The target is the lipoprotein LppU from Mycobacteroides.

Target sequence: MKITGKSKDAALALTDCNAPDTTHRIIQRVATPNECVRDADRRYYRNTAAGEWTACLDIYWNINDCLSVTNEGTHRVACNDSAAPIRIRATKLVLGVANAQMCPVGYPHPVRQYTICTEAQGWQ

Starting binder sequence: GYNTFSETDDYYYLPLEDDDPDDPNGETIRLAMFVPKDKVSKIKNIKDFYEVIELFKELKNTTDKKKRKKIISKILKLKFKIMKDLQ

Every structure and outcome here is a computed prediction, judged at the binding interface, rather than a measurement.

What happens when the starting binder takes S6→E/G26→W/F34→N/K79→M? Predicted binding improves greatly. In a binder loop, G26 only grazed the target, whereas W26 forms a backbone-to-backbone hydrogen bond with target R43. On the third strand, N34 trades phenylalanine's packing against target A100 and P108 for hydrogen bonds to the backbone of Q101 and P104. E6 and M79 make no lasting contact. The binder also shifts, bringing its Y13 against target N99 and A100, so no single substitution can take the credit. This variant becomes the baseline.

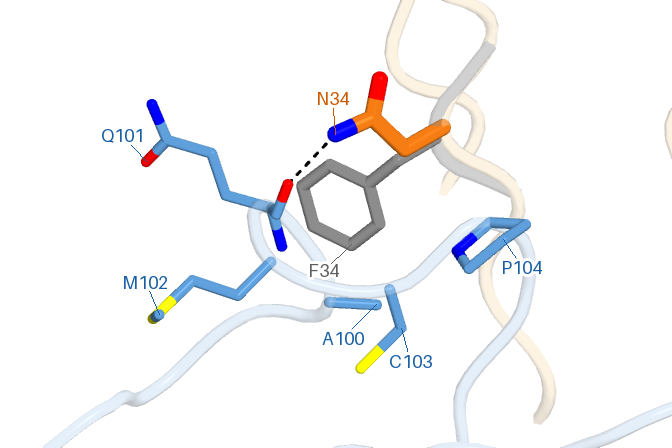
F34→N near target A100, Q101 and P104, with the old binder laid onto the new pose, the old side chain gray, the new one orange and target residues blue. The close-ups each come from a single predicted structure, whose polar contacts are dashed; a bond that most other predictions lack is treated as absent in the text.

How does the baseline respond to P24→K/D85→Y? It is far inferior by the score, and no reliable bound arrangement emerges. Loop residue P24 rested against target Y45, while D85, in the third helix, had no stable contact. Losing proline's rigidity may unsettle the loop, though that is only an inference.

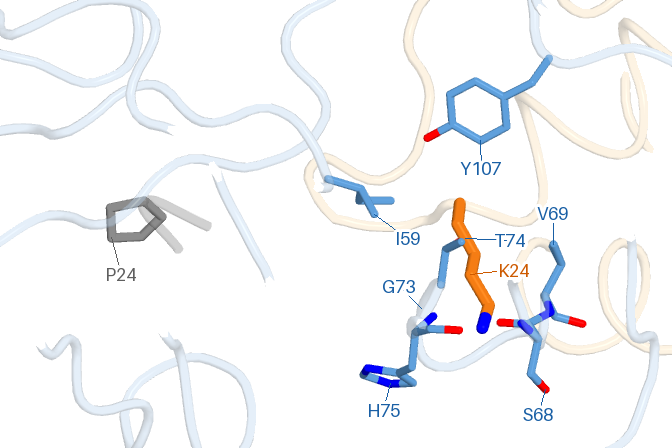
P24→K near target V69, T74 and Y107, with the variant laid onto the earlier design's pose.

What about P15→E/V52→L? Predicted binding is improved. On the binder's second strand, E15 now lies against target P108, where proline made no lasting contact. Glutamate offers more reach and a backbone better suited to a strand, and either could help. Position 52, in the second helix, stays clear of the target. Elsewhere, binder R30 gains a hydrogen bond to the backbone of target A40. Both substitutions join the baseline.

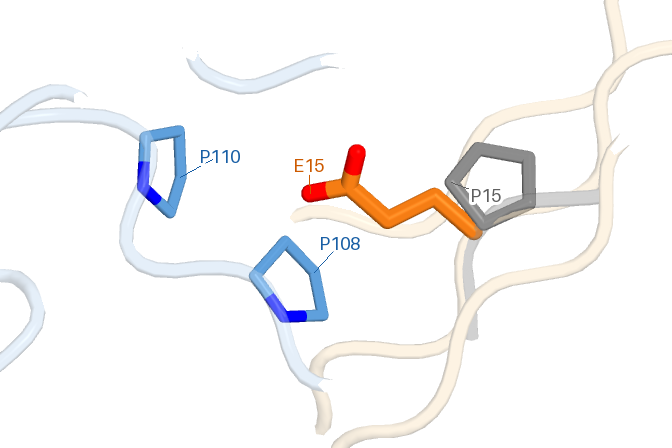
P15→E beside target P108 and P110.

Where does P24→Y/I29→N lead? To a large reduction in predicted binding. Y24 still touches target Y45, but on the third strand N29 loses isoleucine's packing against target N71. Binder W26 also loses its backbone bond with target R43, which suggests that keeping one contact at 24 is not enough to hold the loop in place.

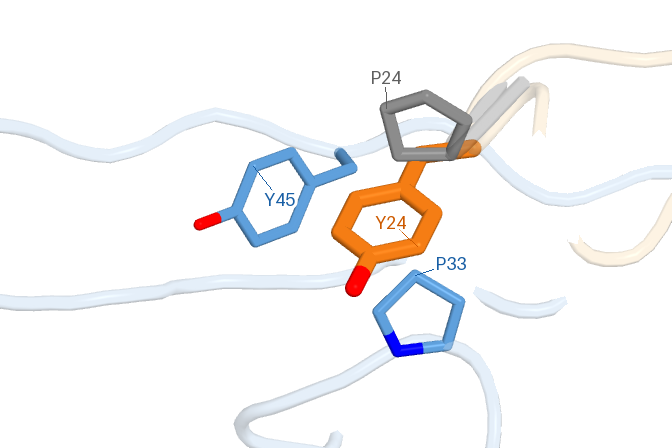
P24→Y beside target P33 and Y45.

What does P24→M/N25→L do? Predicted binding is sharply reduced, with no dependable model of the complex. Besides P24's contact with target Y45, the baseline had N25 touching target S7 and hydrogen bonding to the Y45 backbone. Leucine's side chain cannot form hydrogen bonds, and methionine lacks proline's stiffness, so either may contribute.

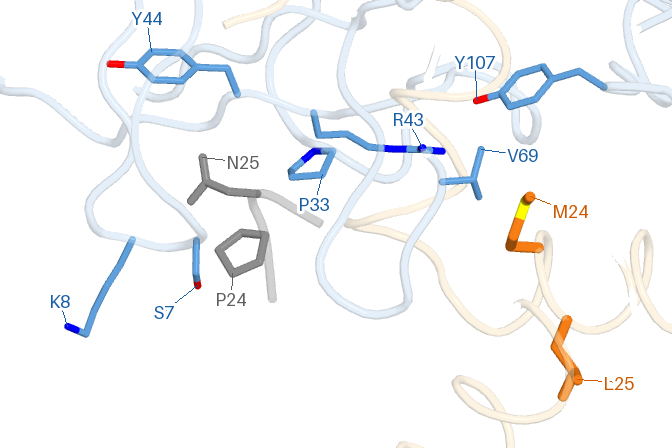
N25→L and P24→M near target S7, R43 and Y44, with the variant laid onto the earlier design's pose.

How does P24→V/W26→D/E27→N/R30→K fare? The variant is inferior by the score. V24 keeps contact with target Y45, but D26 gives up tryptophan's packing on target P33 and R43, and neutral N27 loses the salt bridge to target R42. On the third strand, K30 retains arginine's salt bridge to target D41 but drops its hydrogen bonds to the A40 and P108 backbone. Lysine supplies the charge without arginine's broad spread of hydrogen bond donors.

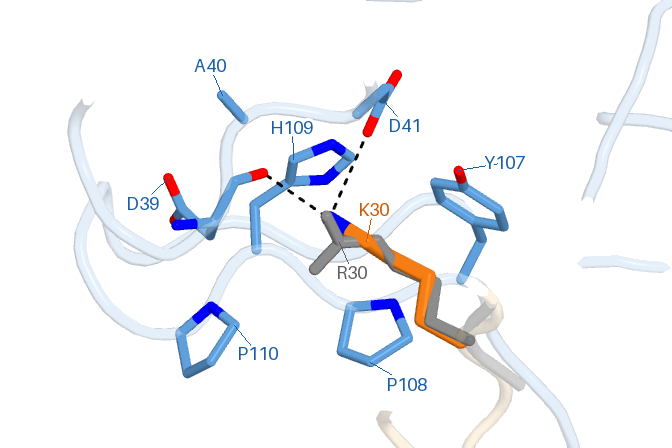
R30→K among target D39, A40, D41, Y107 and P108.

What comes of R30→K/A32→P/N34→K/L76→V? Predicted binding falls steeply, and the binder cannot be placed with confidence. Binder A32 formed a backbone hydrogen bond with target G106, and proline, lacking an amide hydrogen, is a poor partner in such pairing. That is one plausible cause, but the variant also alters R30's network, N34 beside target P104, and the helix residue L76, which lay against target V69 and T70.

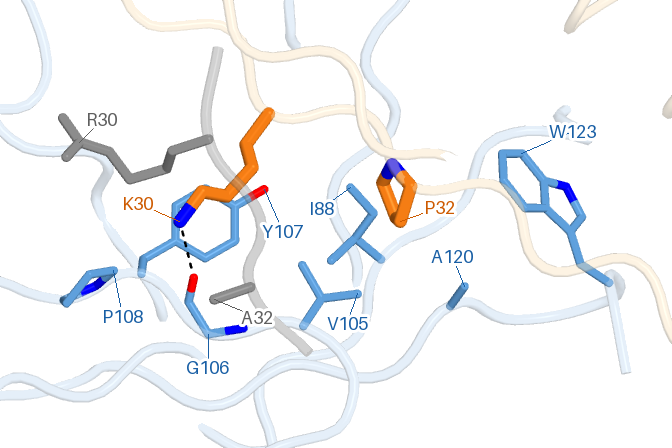
R30→K and A32→P with target V105, G106, Y107 and P108.

And E17→R/P24→A/N25→S/E27→K? Here predicted binding is reduced. K27 puts a positive charge beside target R42, where glutamate formed a salt bridge. R17, on the second strand, reaches the backbone of target R38 but also comes near the like-charged R43. A24 gains a backbone bond with target Y45, while S25 loses asparagine's bond to that residue. This arginine-rich patch seems a poor home for added positive charge.

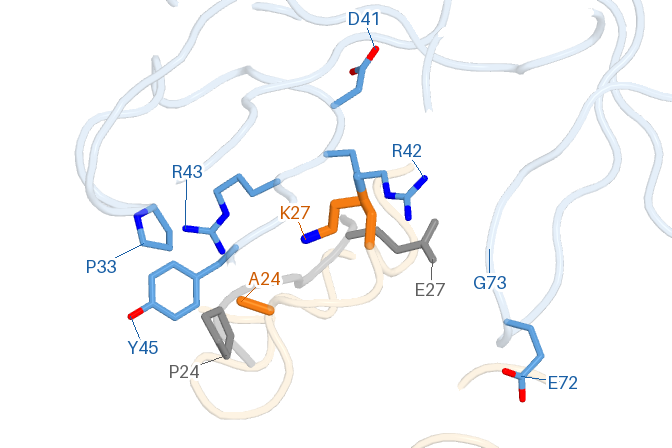
E27→K and P24→A near target R42, R43 and Y45.

What is the effect of E17→I/W26→S/M33→L/N34→F? Predicted binding is essentially unchanged, and the baseline stays. S26 loses tryptophan's hold on target P33 and R43, while I17 picks up target P110 and binder D19 forms a salt bridge with target R38. L33, like methionine, only skims the target. F34 keeps the backbone bond with target P104 and packs against it. Gains may be offsetting losses, but neither W26 nor N34 appears indispensable.

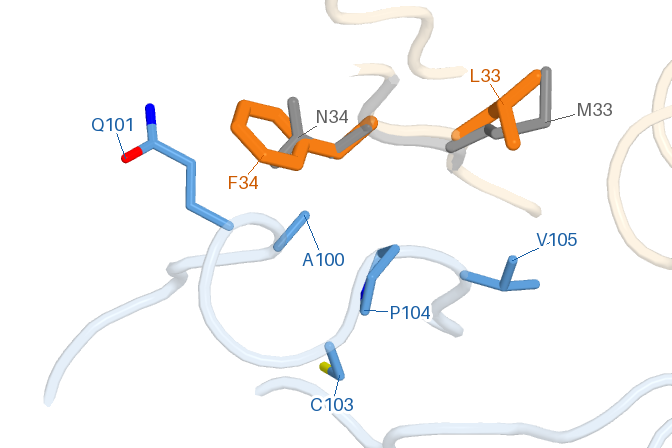
N34→F and M33→L beside target Q101, P104 and V105.

How does E27→N/R30→M compare? It is much inferior by the score. The binder loses two salt bridges, from E27 to target R42 and from R30 to target D41. Methionine also cannot reproduce arginine's hydrogen bonds to the target backbone at D39, A40 and P108. Both new side chains hardly meet the target, suggesting that this stretch relies on complementary charges and polar bonds.

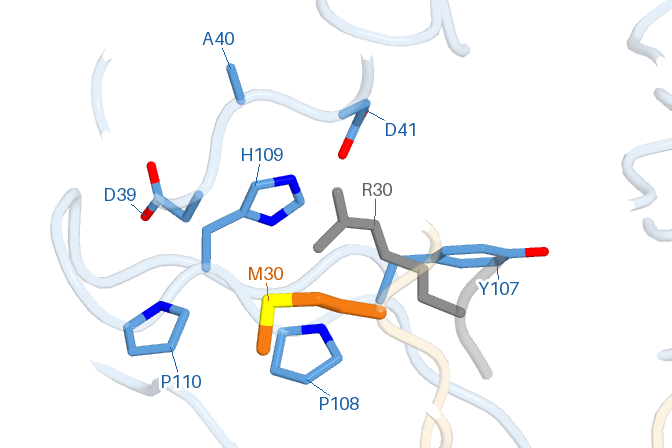
R30→M near target D39, D41, Y107 and P108.

What follows from T28→I/L76→M? A large drop in predicted binding. I28 packs against target D41 and R43, but the backbone hydrogen bond that T28 made with D41 is gone. In the helix, M76 touches target T70 and N71 instead of V69 and T70. Binder R30 also slips away from target Y107 and the P108 backbone, so the new packing may come at the cost of a well-aligned strand.

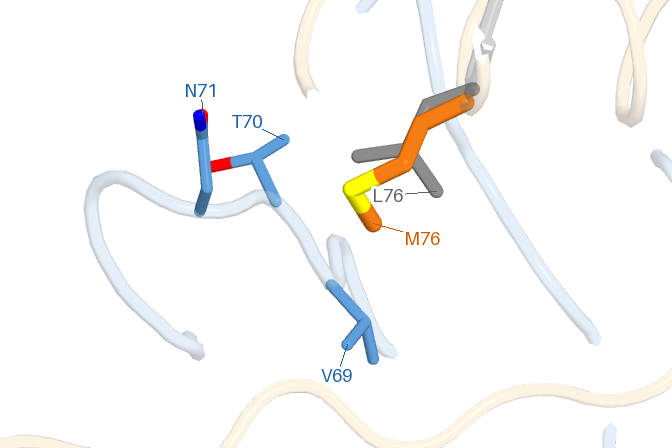
L76→M beside target V69, T70 and N71.

What does R30→Q/A32→V bring? Predicted binding is greatly reduced. V32 preserves alanine's backbone bond with target G106 and its contact with P108. The shorter, neutral Q30 keeps only packing on P108, losing the salt bridge to target D41 and the hydrogen bonds around it. The contacts point to position 30 as the likelier cause.

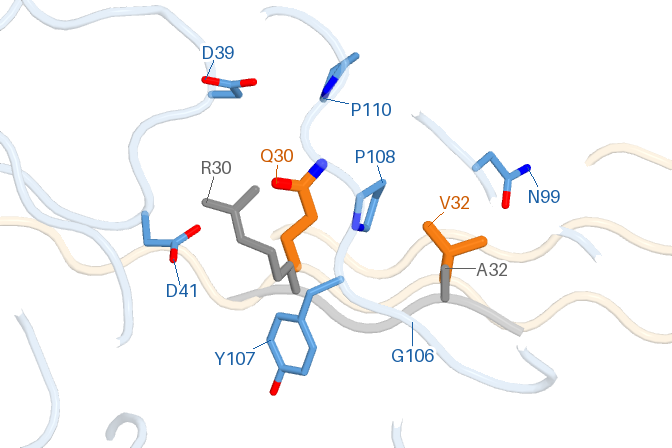
R30→Q and A32→V near target D41, G106 and P108.

How about Y11→R/N25→E/K69→Q/K77→E? By the score, this variant is far inferior. On the second strand, R11 loses tyrosine's hydrogen bond to target Q101. In the third helix, Q69 loses one of two hydrogen bonds with target N71, and position 77 stays peripheral. Yet E25 gains packing along target R43 to Y45 and a salt bridge to R46, so the contacts do not readily explain so large a decline.

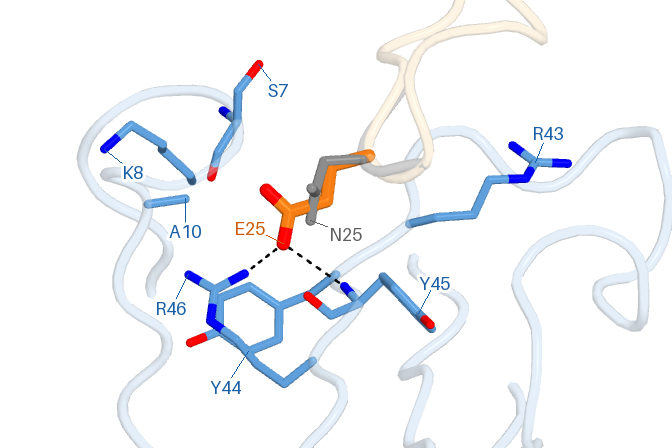
N25→E among target S7, R43, Y44, Y45 and R46.

What happens with D23→M/T28→P? Predicted binding is reduced. M23 loses aspartate's hydrogen bond to target S7. P28 touches target D41 but no longer pairs with its backbone, and binder W26 loses its backbone bond with target R43 too. Proline at 28 may distort the path along which the loop follows this target strand.

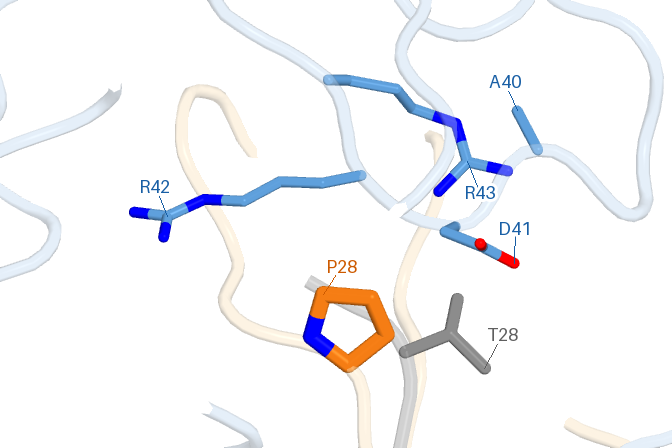
T28→P beside target A40, D41, R42 and R43.

How does the binder take E6→L/F80→Q? The variant is superior by the score. In the third helix, F80 packed against target I86, R87 and A120. Q80 instead lies against P85 and I86 and hydrogen bonds to the I86 backbone, which suggests that this site rewards a polar tip. L6, on the first strand, only brushes target Q101, while binder L31 gains contact with target I86. Both substitutions are carried into the baseline.

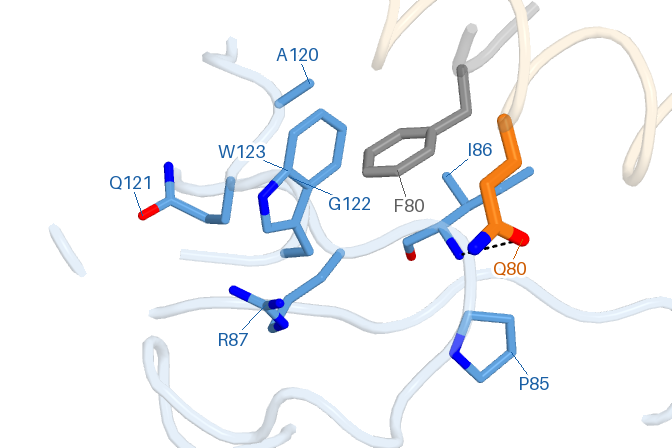
F80→Q near target P85, I86, R87 and A120.

What results from P24→E/W26→E/S73→D/Q80→D? Predicted binding is heavily reduced, and no credible complex is modelled. The variant adds four negative charges, replacing residues that touched target Y45, R43, N71 and I86. Repulsion within the already acidic binder loop is one possible cause, and aspartate at 80 lacks glutamine's reach and its side-chain hydrogen bond donor.

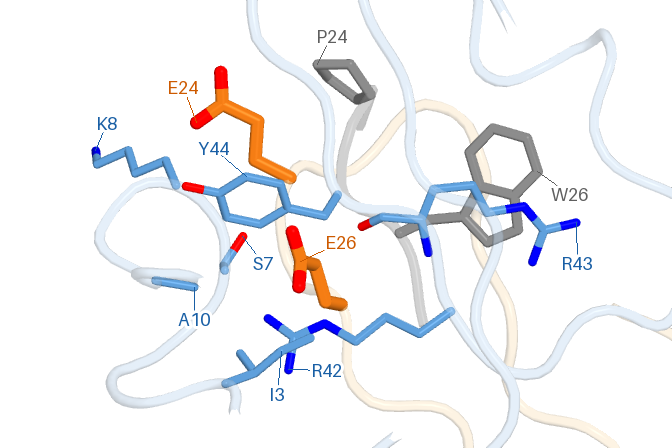
W26→E and P24→E near target R42, R43 and Y44, with the variant laid onto the earlier design's pose.

Where does E17→L/Q80→V leave things? Predicted binding is reduced. In the current baseline, E17 forms a salt bridge with target R38, and leucine offers no stable contact in its place. V80 packs against target A120, G122 and W123 but gives up the hydrogen bond to the I86 backbone. The lost polar contacts seem to outweigh the hydrophobic ones gained.

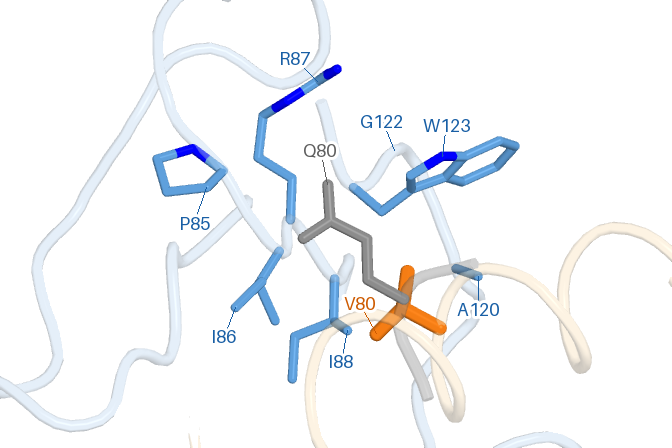
Q80→V near target I86, A120, G122 and W123.

The best design overall is therefore the baseline reached with E6→L/F80→Q. Relative to the start it carries S6→L/P15→E/G26→W/F34→N/V52→L/K79→M/F80→Q. Its predicted binding is greatly improved, and its interface is modelled with confidence.

Final binder sequence: GYNTFLETDDYYYLELEDDDPDDPNWETIRLAMNVPKDKVSKIKNIKDFYELIELFKELKNTTDKKKRKKIISKILKLMQKIMKDLQ

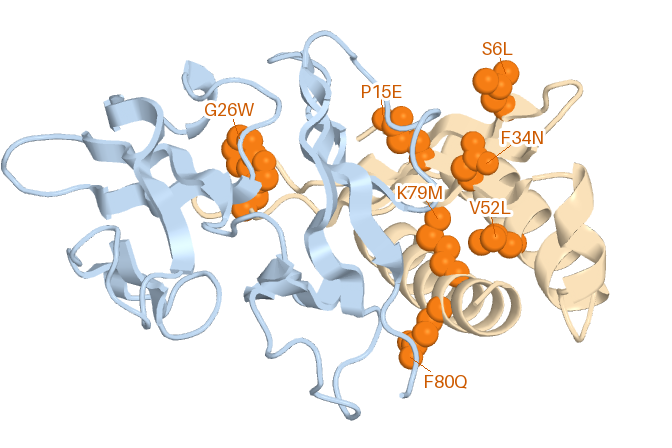
The final complex, with the target pale blue, the binder pale orange and side chains that differ from the start as orange spheres.

The predictions favor a binder whose loop and third strand follow the target's backbone, pairing positions 28, 32 and 34 with target D41, G106 and P104. They favor arginine at 30, which reaches target D41 and nearby backbone, and glutamate at 27, facing target R42. Proline at 24 and threonine at 28 appear to suit the loop, since every variant replacing them scores lower, though always alongside other substitutions. Positions 26 and 34 are more forgiving.

Around this core, the best model has binder Y11 and Y13 against target Q101, E15 against target P108 and E17 paired with target R38. The helix contributes hydrophobic L76 near target T70 and polar Q80 bonded to the backbone of target I86. The predictions argue against proline at 28 or 32, positive charge facing the target's arginines, piling on negative charge, and trading hydrogen bonds or salt bridges for hydrophobic contact alone.